# Fitting a minibinder to a cyanobacterial SlmA-like domain

A protein surface that mixes hydrocarbon with charge poses a double problem: a partner must cover the nonpolar patches while leaving charged groups either paired or in water. The target here, a tetracycline repressor SlmA-like C-terminal domain-containing protein from Cyanophyceae, presented such a site, with alanine, valine and leucine lying among arginines and glutamates on its helices.

Target sequence: MVRLSWTGTPLEIAIPELIRAVIAAHAINPRLHQVLNEEIPRSERLQQMQQAEERIAGLLRAYLERWNSRIHPSNLEMTVFILGRTVESLCHSAVIEHPDFVIDSQFEQEVSNLLLSYLVGKPLLNADLKP

The starting design was a three-helix minibinder of 94 residues: QKKKKAAKEFEKLIERLEKQREELVEEFLERLSDGDDDDDDDDDDDDFAALIREVIIATSRYQINLLADFFERAAKKGDEDGLERFFRRIKEDD

A model of the two together, with the target as the first chain:
């Protein structure tokens, strides 16, 4: 096999690479993130976050649609929102509260495992309630 | 004079952030394509690369837009001391 189609970048490769990219982008200037969080009103920061999320959401949705048969969640709009907010919140919180996590490959692995488990894992709440 | 210094520091910070973003994008895209560079002639192959690029760009754009808004407001109010403190804090190592 000389080449694989890029329509076939599997979740187990794509999700860790996406997480690595988000973490690496936050690591460029973590001090700047901290100072902006303290100096800029929350409403302005939320507005800028929403604009960034809109541009990424379409691309992420398109990718997940290609892998729809592999993922458990059925509401793709809600799934994209959950993925984006979870990663963004974890990375922003790490930069502020635990900057050592930003450069720790274990943090990258844990976040990746969380997302992959959400996407391909079976829901436990429905499976454990049967008598 | 001090206004020119602050504006120059703002421009230097923006240029540094954009350069670091470009280097990071190149690093990721080069690694992702190393295995099959000669065989990748399908347009669909670029949508994951586009996602990676947009994720990195969005984080940098977020910072740059907030920086620009902060600088504009402080300059409009003539708050030179606030601008000086802001840039000093960004340059401090913690």
């Amino acid at each position: 096999m000389v080449r694989l189609s890029w329509t076939g970048t599997p979740l187990e490769i794509a999700i860790p690479e996406l997480i690595r990219a988000v973490i690496a982008a936050h690591a460029i200037n973590p001090r700047l993130h901290q100072v902006l969080n303290e100096e800029i009103p929350r409403s302005e920061r939320l507005q800028q976050m929403q604009q960034a999320e809109e541009r990424i959401a379409g691309l992420l949705r398109a990718y997940l649609e290609r892998w729809n048969s592999r993922i458990h969640p059925s509401n793709l709009e809600m799934t994209v929102f959950i993925l984006g907010r979870t990663v963004e919140s974890l990375c922003h919180s790490a930069v502020i509260e635990h900057p050592d996590f930003v450069i720790d490959s274990q943090f990258e692995q844990e976040v990746s495992n969380l997302l992959l488990s959400y996407l391909v894992g079976k829901p436990l709440l429905n499976a454990d309630l049967k008598p | 004079q001090k206004k020119k210094k602050a504006a120059k520091e703002f421009e230097k910070l923006i240029e540094r952030l954009e350069k670091q973003r470009e280097e990071l994008v190149e690093e990721f895209l080069e690694r992702l394509s190393d295995g099959d560079d000669d065989d990748d002639d399908d347009d669909d192959d670029d949508d994951f690369a586009a996602l990676i690029r947009e994720v990195i760009i969005a984080t940098s754009r977020y910072q740059i837009n907030l920086l620009a808004d902060f600088f504009e407001r402080a300059a409009k109010k003539g708050d030179e001391d606030g601008l000086e403190r802001f840039f000093r804090r960004i340059k401090e190592d913690d």

Every structure and outcome below reflects a prediction of the interface, and none was measured in a laboratory. Each variant was made from, and compared with, the working design, meaning the best one so far. Residues belong to the binder unless identified as the target's.

## The faces of helices 1 and 2

The first variant, D44N with A58T, was predicted to be harmless but no better. On helix 2, threonine kept alanine's contact with target A52 and also reached target I56, while loop residue 44 lost a glancing contact with target T7. The starting sequence remained the working design.

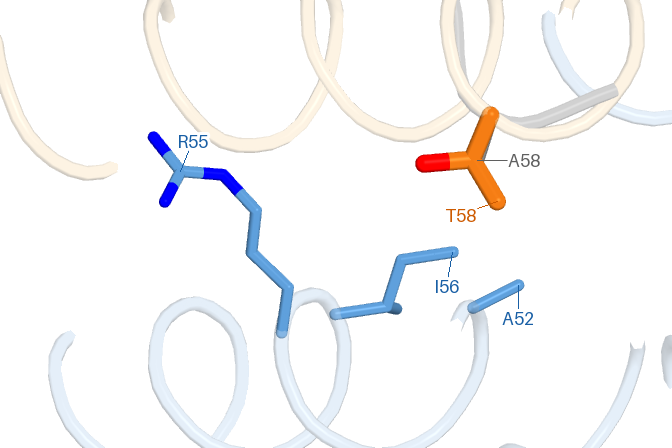
A58T beside target A52, R55 and I56, with the old side chain gray, the new one orange and target residues blue. Each close-up shows one of several predicted models, with close polar atoms joined by dashes; the text counts only contacts that most of the models share.

Q20H, L24F and F28W, all on helix 1, gave a far poorer predicted binder. The new rings met the same partners as before: target I28 for H20, target A24, A25 and I28 for F24, and target R20, A21 and A24 for W28. Packing by V55, L67 and F86 receded elsewhere, suggesting that extra bulk over this alanine-rich surface disturbed the overall fit.

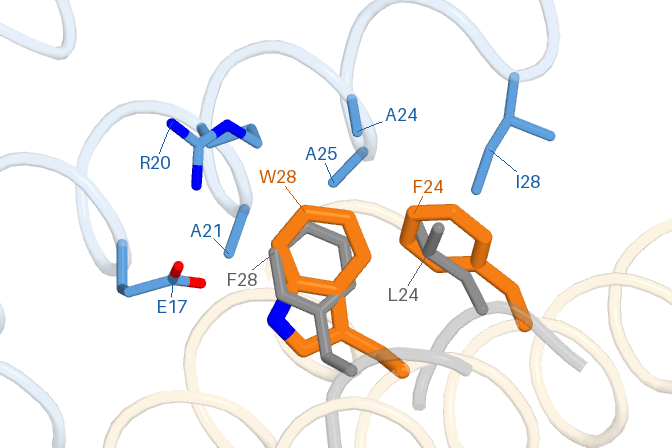
F28W and L24F with target R20, A21, A24, A25 and I28.

R21L, L24F and R61F were strongly disfavored by the calculation. Position 21 lost its faint contact with target I28, and F24 retained leucine's partners. On helix 2, F61 still lay against target R55, now without like-charge repulsion. L24F, shared with the preceding variant, was a plausible cause but was never tested alone.

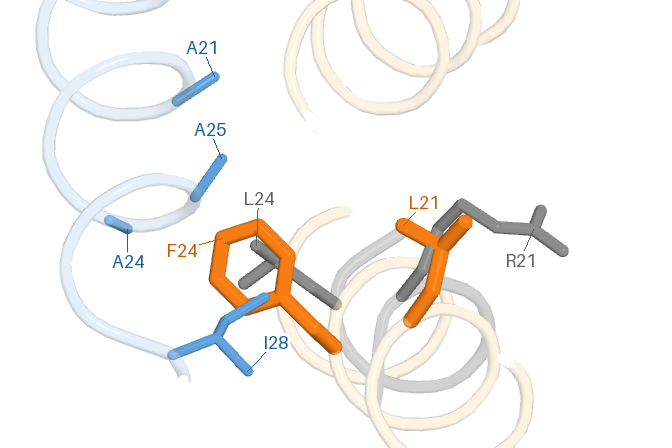
L24F and R21L with target A21, A24, A25 and I28.

The predicted effect of I52W, T59L and R89W was strongly negative. Previously, I52 had rested on target E17, L18 and A21, T59 had met target A25, and R89 on helix 3 had paired with target E38 and E39. The variant could not be placed reliably on the target, so crowding and lost charge pairing remained conjectures.

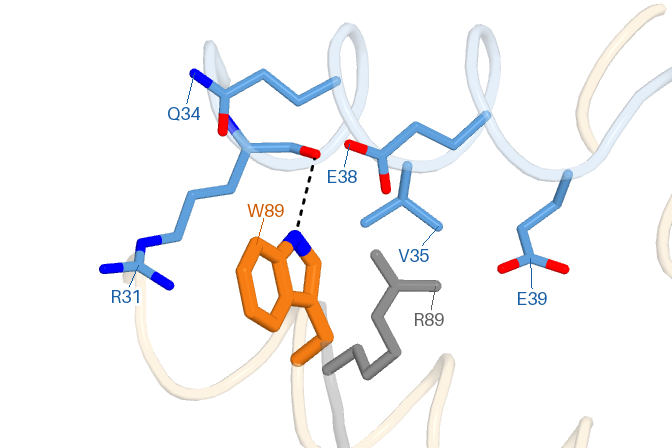
R89W with target R31, V35, E38 and E39.

D36Y, D39M and A58E performed about as well as the working design in silico and were not retained. In the loop, Y36 reached target I13, while position 39 stayed unengaged. E58 added packing against target R55 and I56 and a salt bridge to that arginine, gains perhaps offset by reduced packing from Q63 and L67.

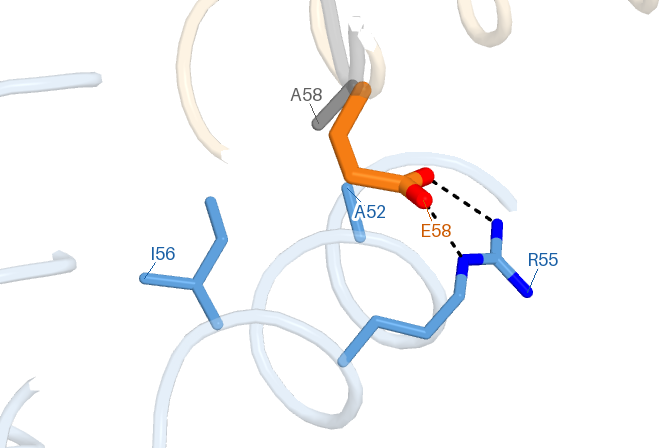
A58E with target A52, R55 and I56.

A variant carrying F28S and I56M underperformed in silico. Serine gave up the ring's contacts with target R20, A21 and A24, whereas methionine, like isoleucine, touched target A21. Uncovering the patch beneath F28 seemed the likelier cost.

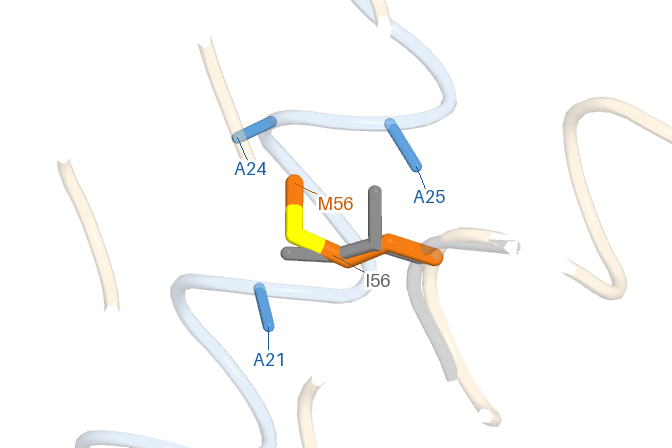
I56M with target A21, A24 and A25.

L66I and R73Y, farther along helix 2, were predicted to be harmful. Isoleucine kept leucine's neighbors, target L36, I40, R45 and Q48, but tyrosine lost the salt bridge to target E44 and found no lasting substitute. The missing charge may have mattered, as may the poorer fit of a β-branched residue in a helix.

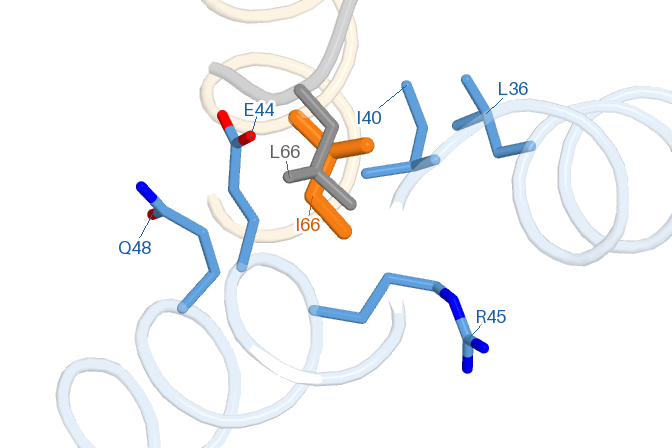
L66I with target L36, I40, R45 and Q48.

The calculation disfavored A58L with E92W. Leucine extended from target A52 to target R55 and I56. Near the binder's C terminus, where E92 had only grazed target R31, tryptophan met target N29 and hydrogen-bonded to the backbone of target I28. Q63, L67 and F86 each lost some packing, so the local gains may have come at the expense of fit elsewhere.

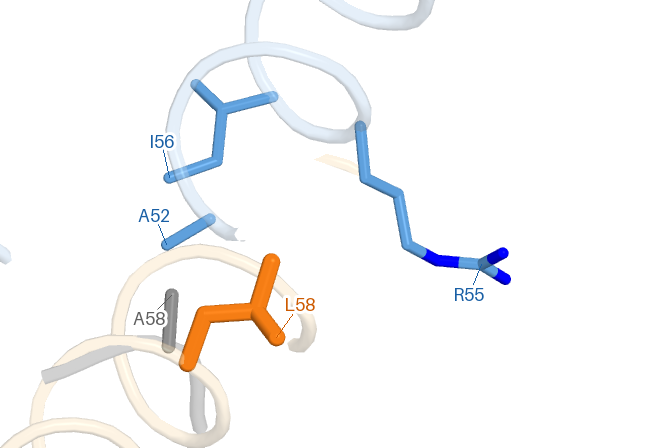
A58L with target A52, R55 and I56.

D45M with Q63W had an essentially neutral predicted effect and was set aside. Loop residue 45, formerly free, brushed target W6. Tryptophan gave up glutamine's hydrogen bond to target H33 and its contact with target L32, but lay against target H33, L36 and H92, possibly an even trade.

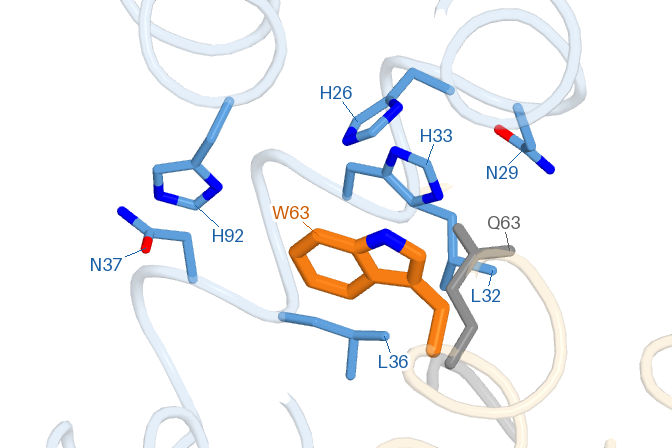
Q63W with target L32, H33, L36 and H92.

## The start of helix 2 and the helix 3 flank

F28H, L51Q and R89D produced a poorer predicted binder. Histidine retained only target A21, and glutamine left target L18 and L60 while keeping target L59 and reaching target W6. Aspartate preserved the backbone hydrogen bond with target R31 but lost the salt bridges to target E38 and E39. Reduced nonpolar cover and an acid placed near acids could both have contributed.

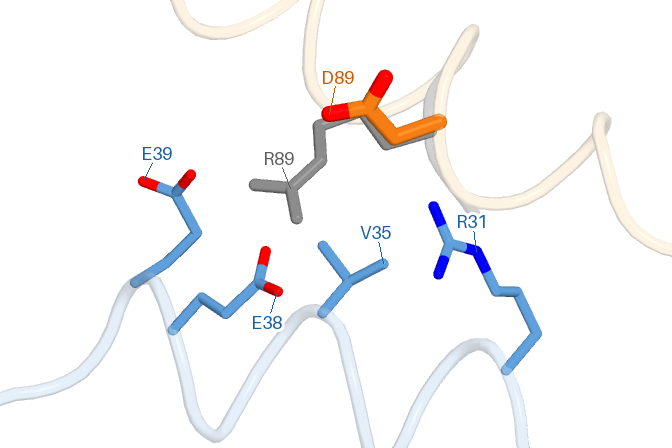
R89D with target R31, V35, E38 and E39.

F48Y and E92Q were predicted to be harmless, without earning a place in the working design. F48 had contacted target W6, T9, A14 and E17; tyrosine instead lay against target L4, A14 and Y63 and hydrogen-bonded to the backbone of target A14. Q92 turned a marginal contact with target R31 into a hydrogen bond. Such bonds often gain little, since they replace bonds to water.

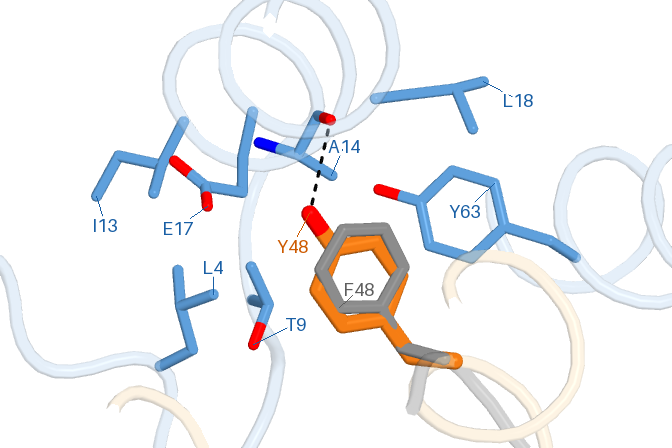
F48Y with target L4, T9, A14, E17 and Y63.

F48S with I90Y underperformed in silico. Serine made no persistent contact where the phenyl ring had been. On helix 3, tyrosine kept target L32, exchanged target V35 for target R31 and hydrogen-bonded to target N29. The vacancy at 48, the bulk at 90, or both could account for the decline.

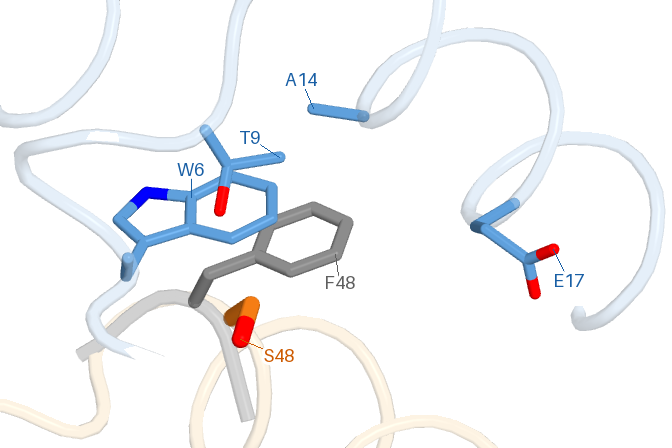
F48S with target W6, T9, A14 and E17.

## The middle of helix 2 and the surrounding rim

Y62S with I90V outperformed the working design in silico. Tyrosine had contacted target R45, Q48, M49 and H92, whereas serine only skimmed target Q48 and A52. Valine kept isoleucine's partners, target L32 and V35, and L66 gained contact with target E44. The contacts did not readily explain the improvement, although smaller side chains may have relieved crowding. Both replacements were carried forward.

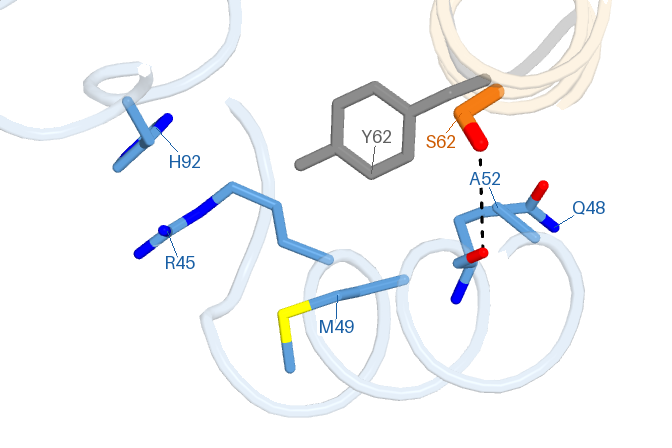
Y62S with target R45, Q48, M49, A52 and H92.

On this new background, N65D and F86M were predicted to be very harmful. Aspartate lost asparagine's hydrogen bond to target Q48. On helix 3, methionine reached only target V35, where the ring had also covered target L36 and E39. Either loss might have been decisive.

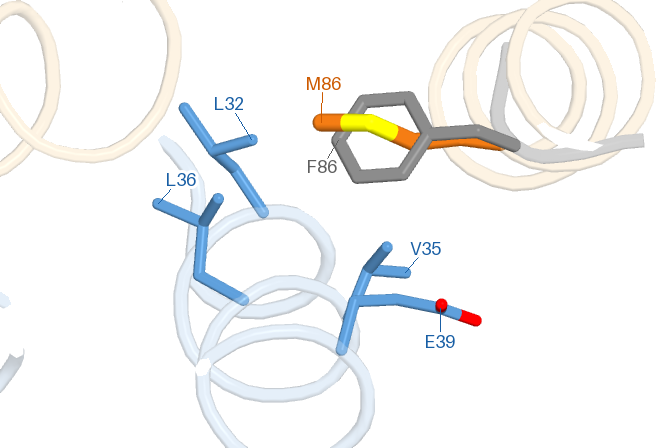
F86M with target L32, V35, L36 and E39.

E54L and D94I made a much poorer predicted binder. Leucine added contact with target I56 but gave up the salt bridge to target R55, while the terminal isoleucine lost the one to target R31. Added hydrocarbon apparently could not make up for leaving these arginines without their acidic partners.

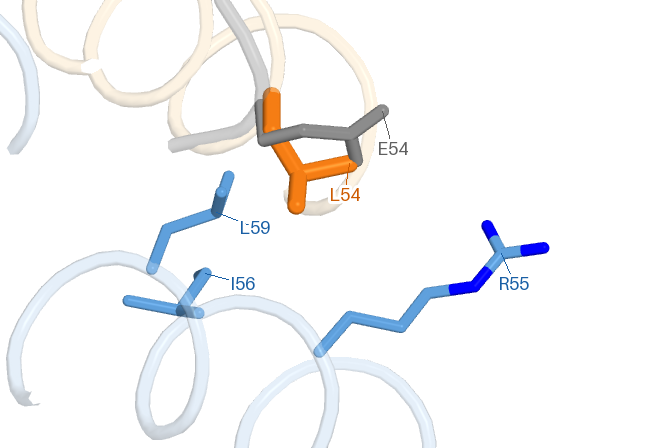
E54L with target R55, I56 and L59.

D36H, L51M and T59I were favored by the calculation. Where threonine had touched only target A25, isoleucine spanned target V22, A25, H26 and I56, plausibly filling a largely nonpolar recess. M51 traded target L18 and L60 for target W6 while keeping target L59, and the previously free loop position 36 met target M1. D46 also formed a backbone hydrogen bond with target W6. All three replacements entered the working design, their separate contributions unresolved.

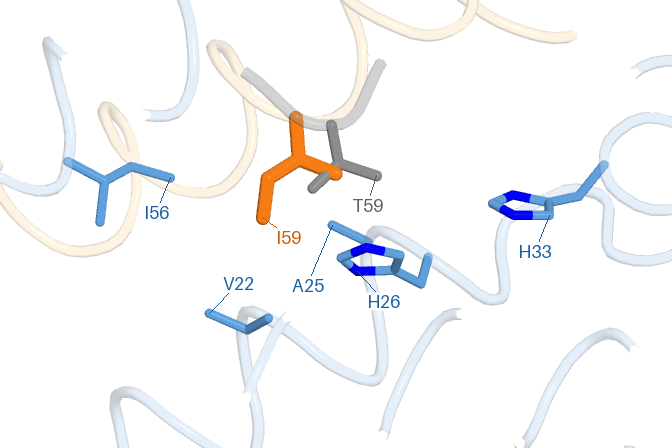
T59I with target V22, A25, H26 and I56.

For R73F with R89I, the predicted effect was negative. F73 lost the pairing with target E44. I89 merely lay against target R31, without arginine's salt bridges to target E38 and E39. As in earlier variants at these positions, the target's acidic edge seemed to prefer positive partners.

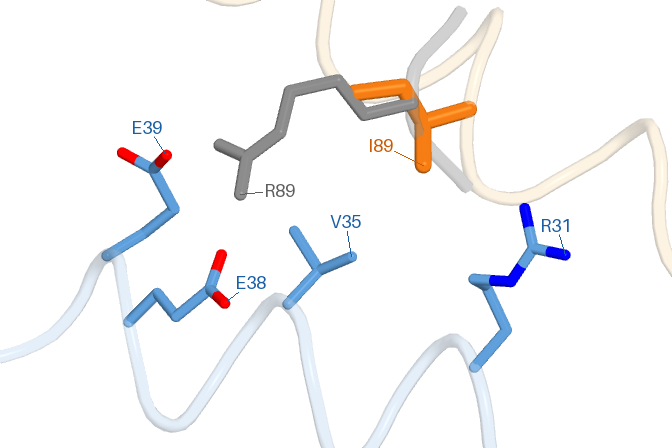
R89I with target R31, V35, E38 and E39.

## Toward the two ends of helix 2

F48L and L66Q were predicted to be harmless, and the working design stayed as it was. Leucine lost target A14 but preserved packing with target L4, W6 and E17 and a backbone hydrogen bond to target L4. Q66 kept target I40, R45 and Q48, a setting apparently polar enough to accept an amide.

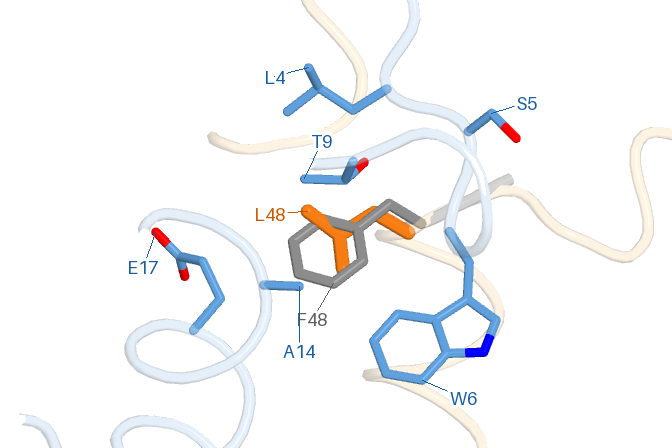
F48L with target L4, W6, A14 and E17.

The calculation neither favored nor disfavored A50F, V55A and L66Q, which were not adopted. F50, at a formerly unengaged position, only brushed target R55 and L59. Alanine loosened valine's contacts with target L18 and I56, and Q66 now lay against target L36 and Q48. New packing by L24 and E54 may have compensated.

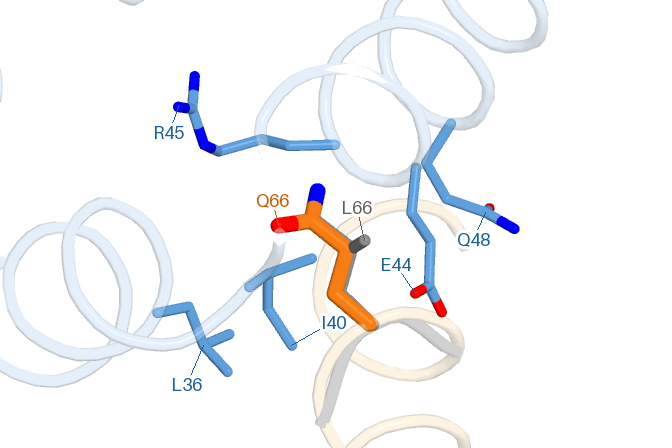
L66Q with target L36, I40, R45 and Q48.

## The interface as a whole

The best design overall carried D36H, L51M, T59I, Y62S and I90V. It was a better predicted binder than the starting design, with a confidently modelled interface.

Final sequence: QKKKKAAKEFEKLIERLEKQREELVEEFLERLSDGHDDDDDDDDDDDFAAMIREVIIAISRSQINLLADFFERAAKKGDEDGLERFFRRVKEDD

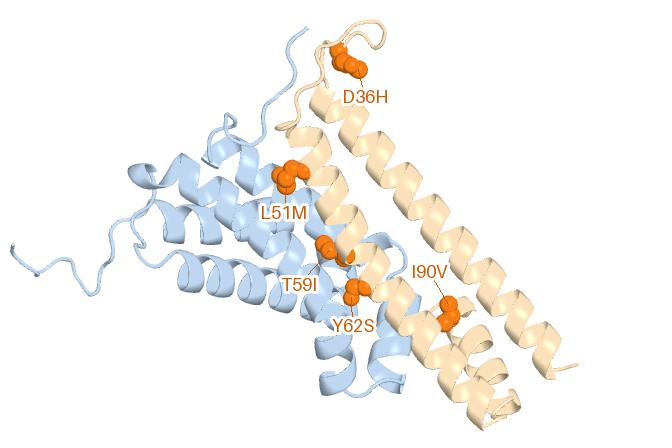
The final complex, with the target pale blue, the binder pale orange and side chains that differ from the start as orange spheres.

Because replacements always came in groups, the preferences of single positions remained inferences. The predictions favored a nonpolar center of measured size: L24 and F28 over the target's alanine-rich helix, M51 near target W6, I59 among target V22, A25 and I56, and F86 and V90 around target V35. Position 48 accepted phenylalanine, tyrosine or leucine, and a small serine suited position 62. Position 58 tolerated threonine or glutamate, 63 tryptophan, and 66 glutamine.

At the rim, the predictions favored complementary charges, with E54 facing target R55, D94 facing target R31, R73 facing target E44, and R89 facing target E38 and E39. They disfavored variants that removed these charges, enlarged the side chains at 24 and 28, cut the rings at 28 or 48 down to serine, or changed N65 and F86 together. Extra contacts alone were no assurance of a better predicted binder.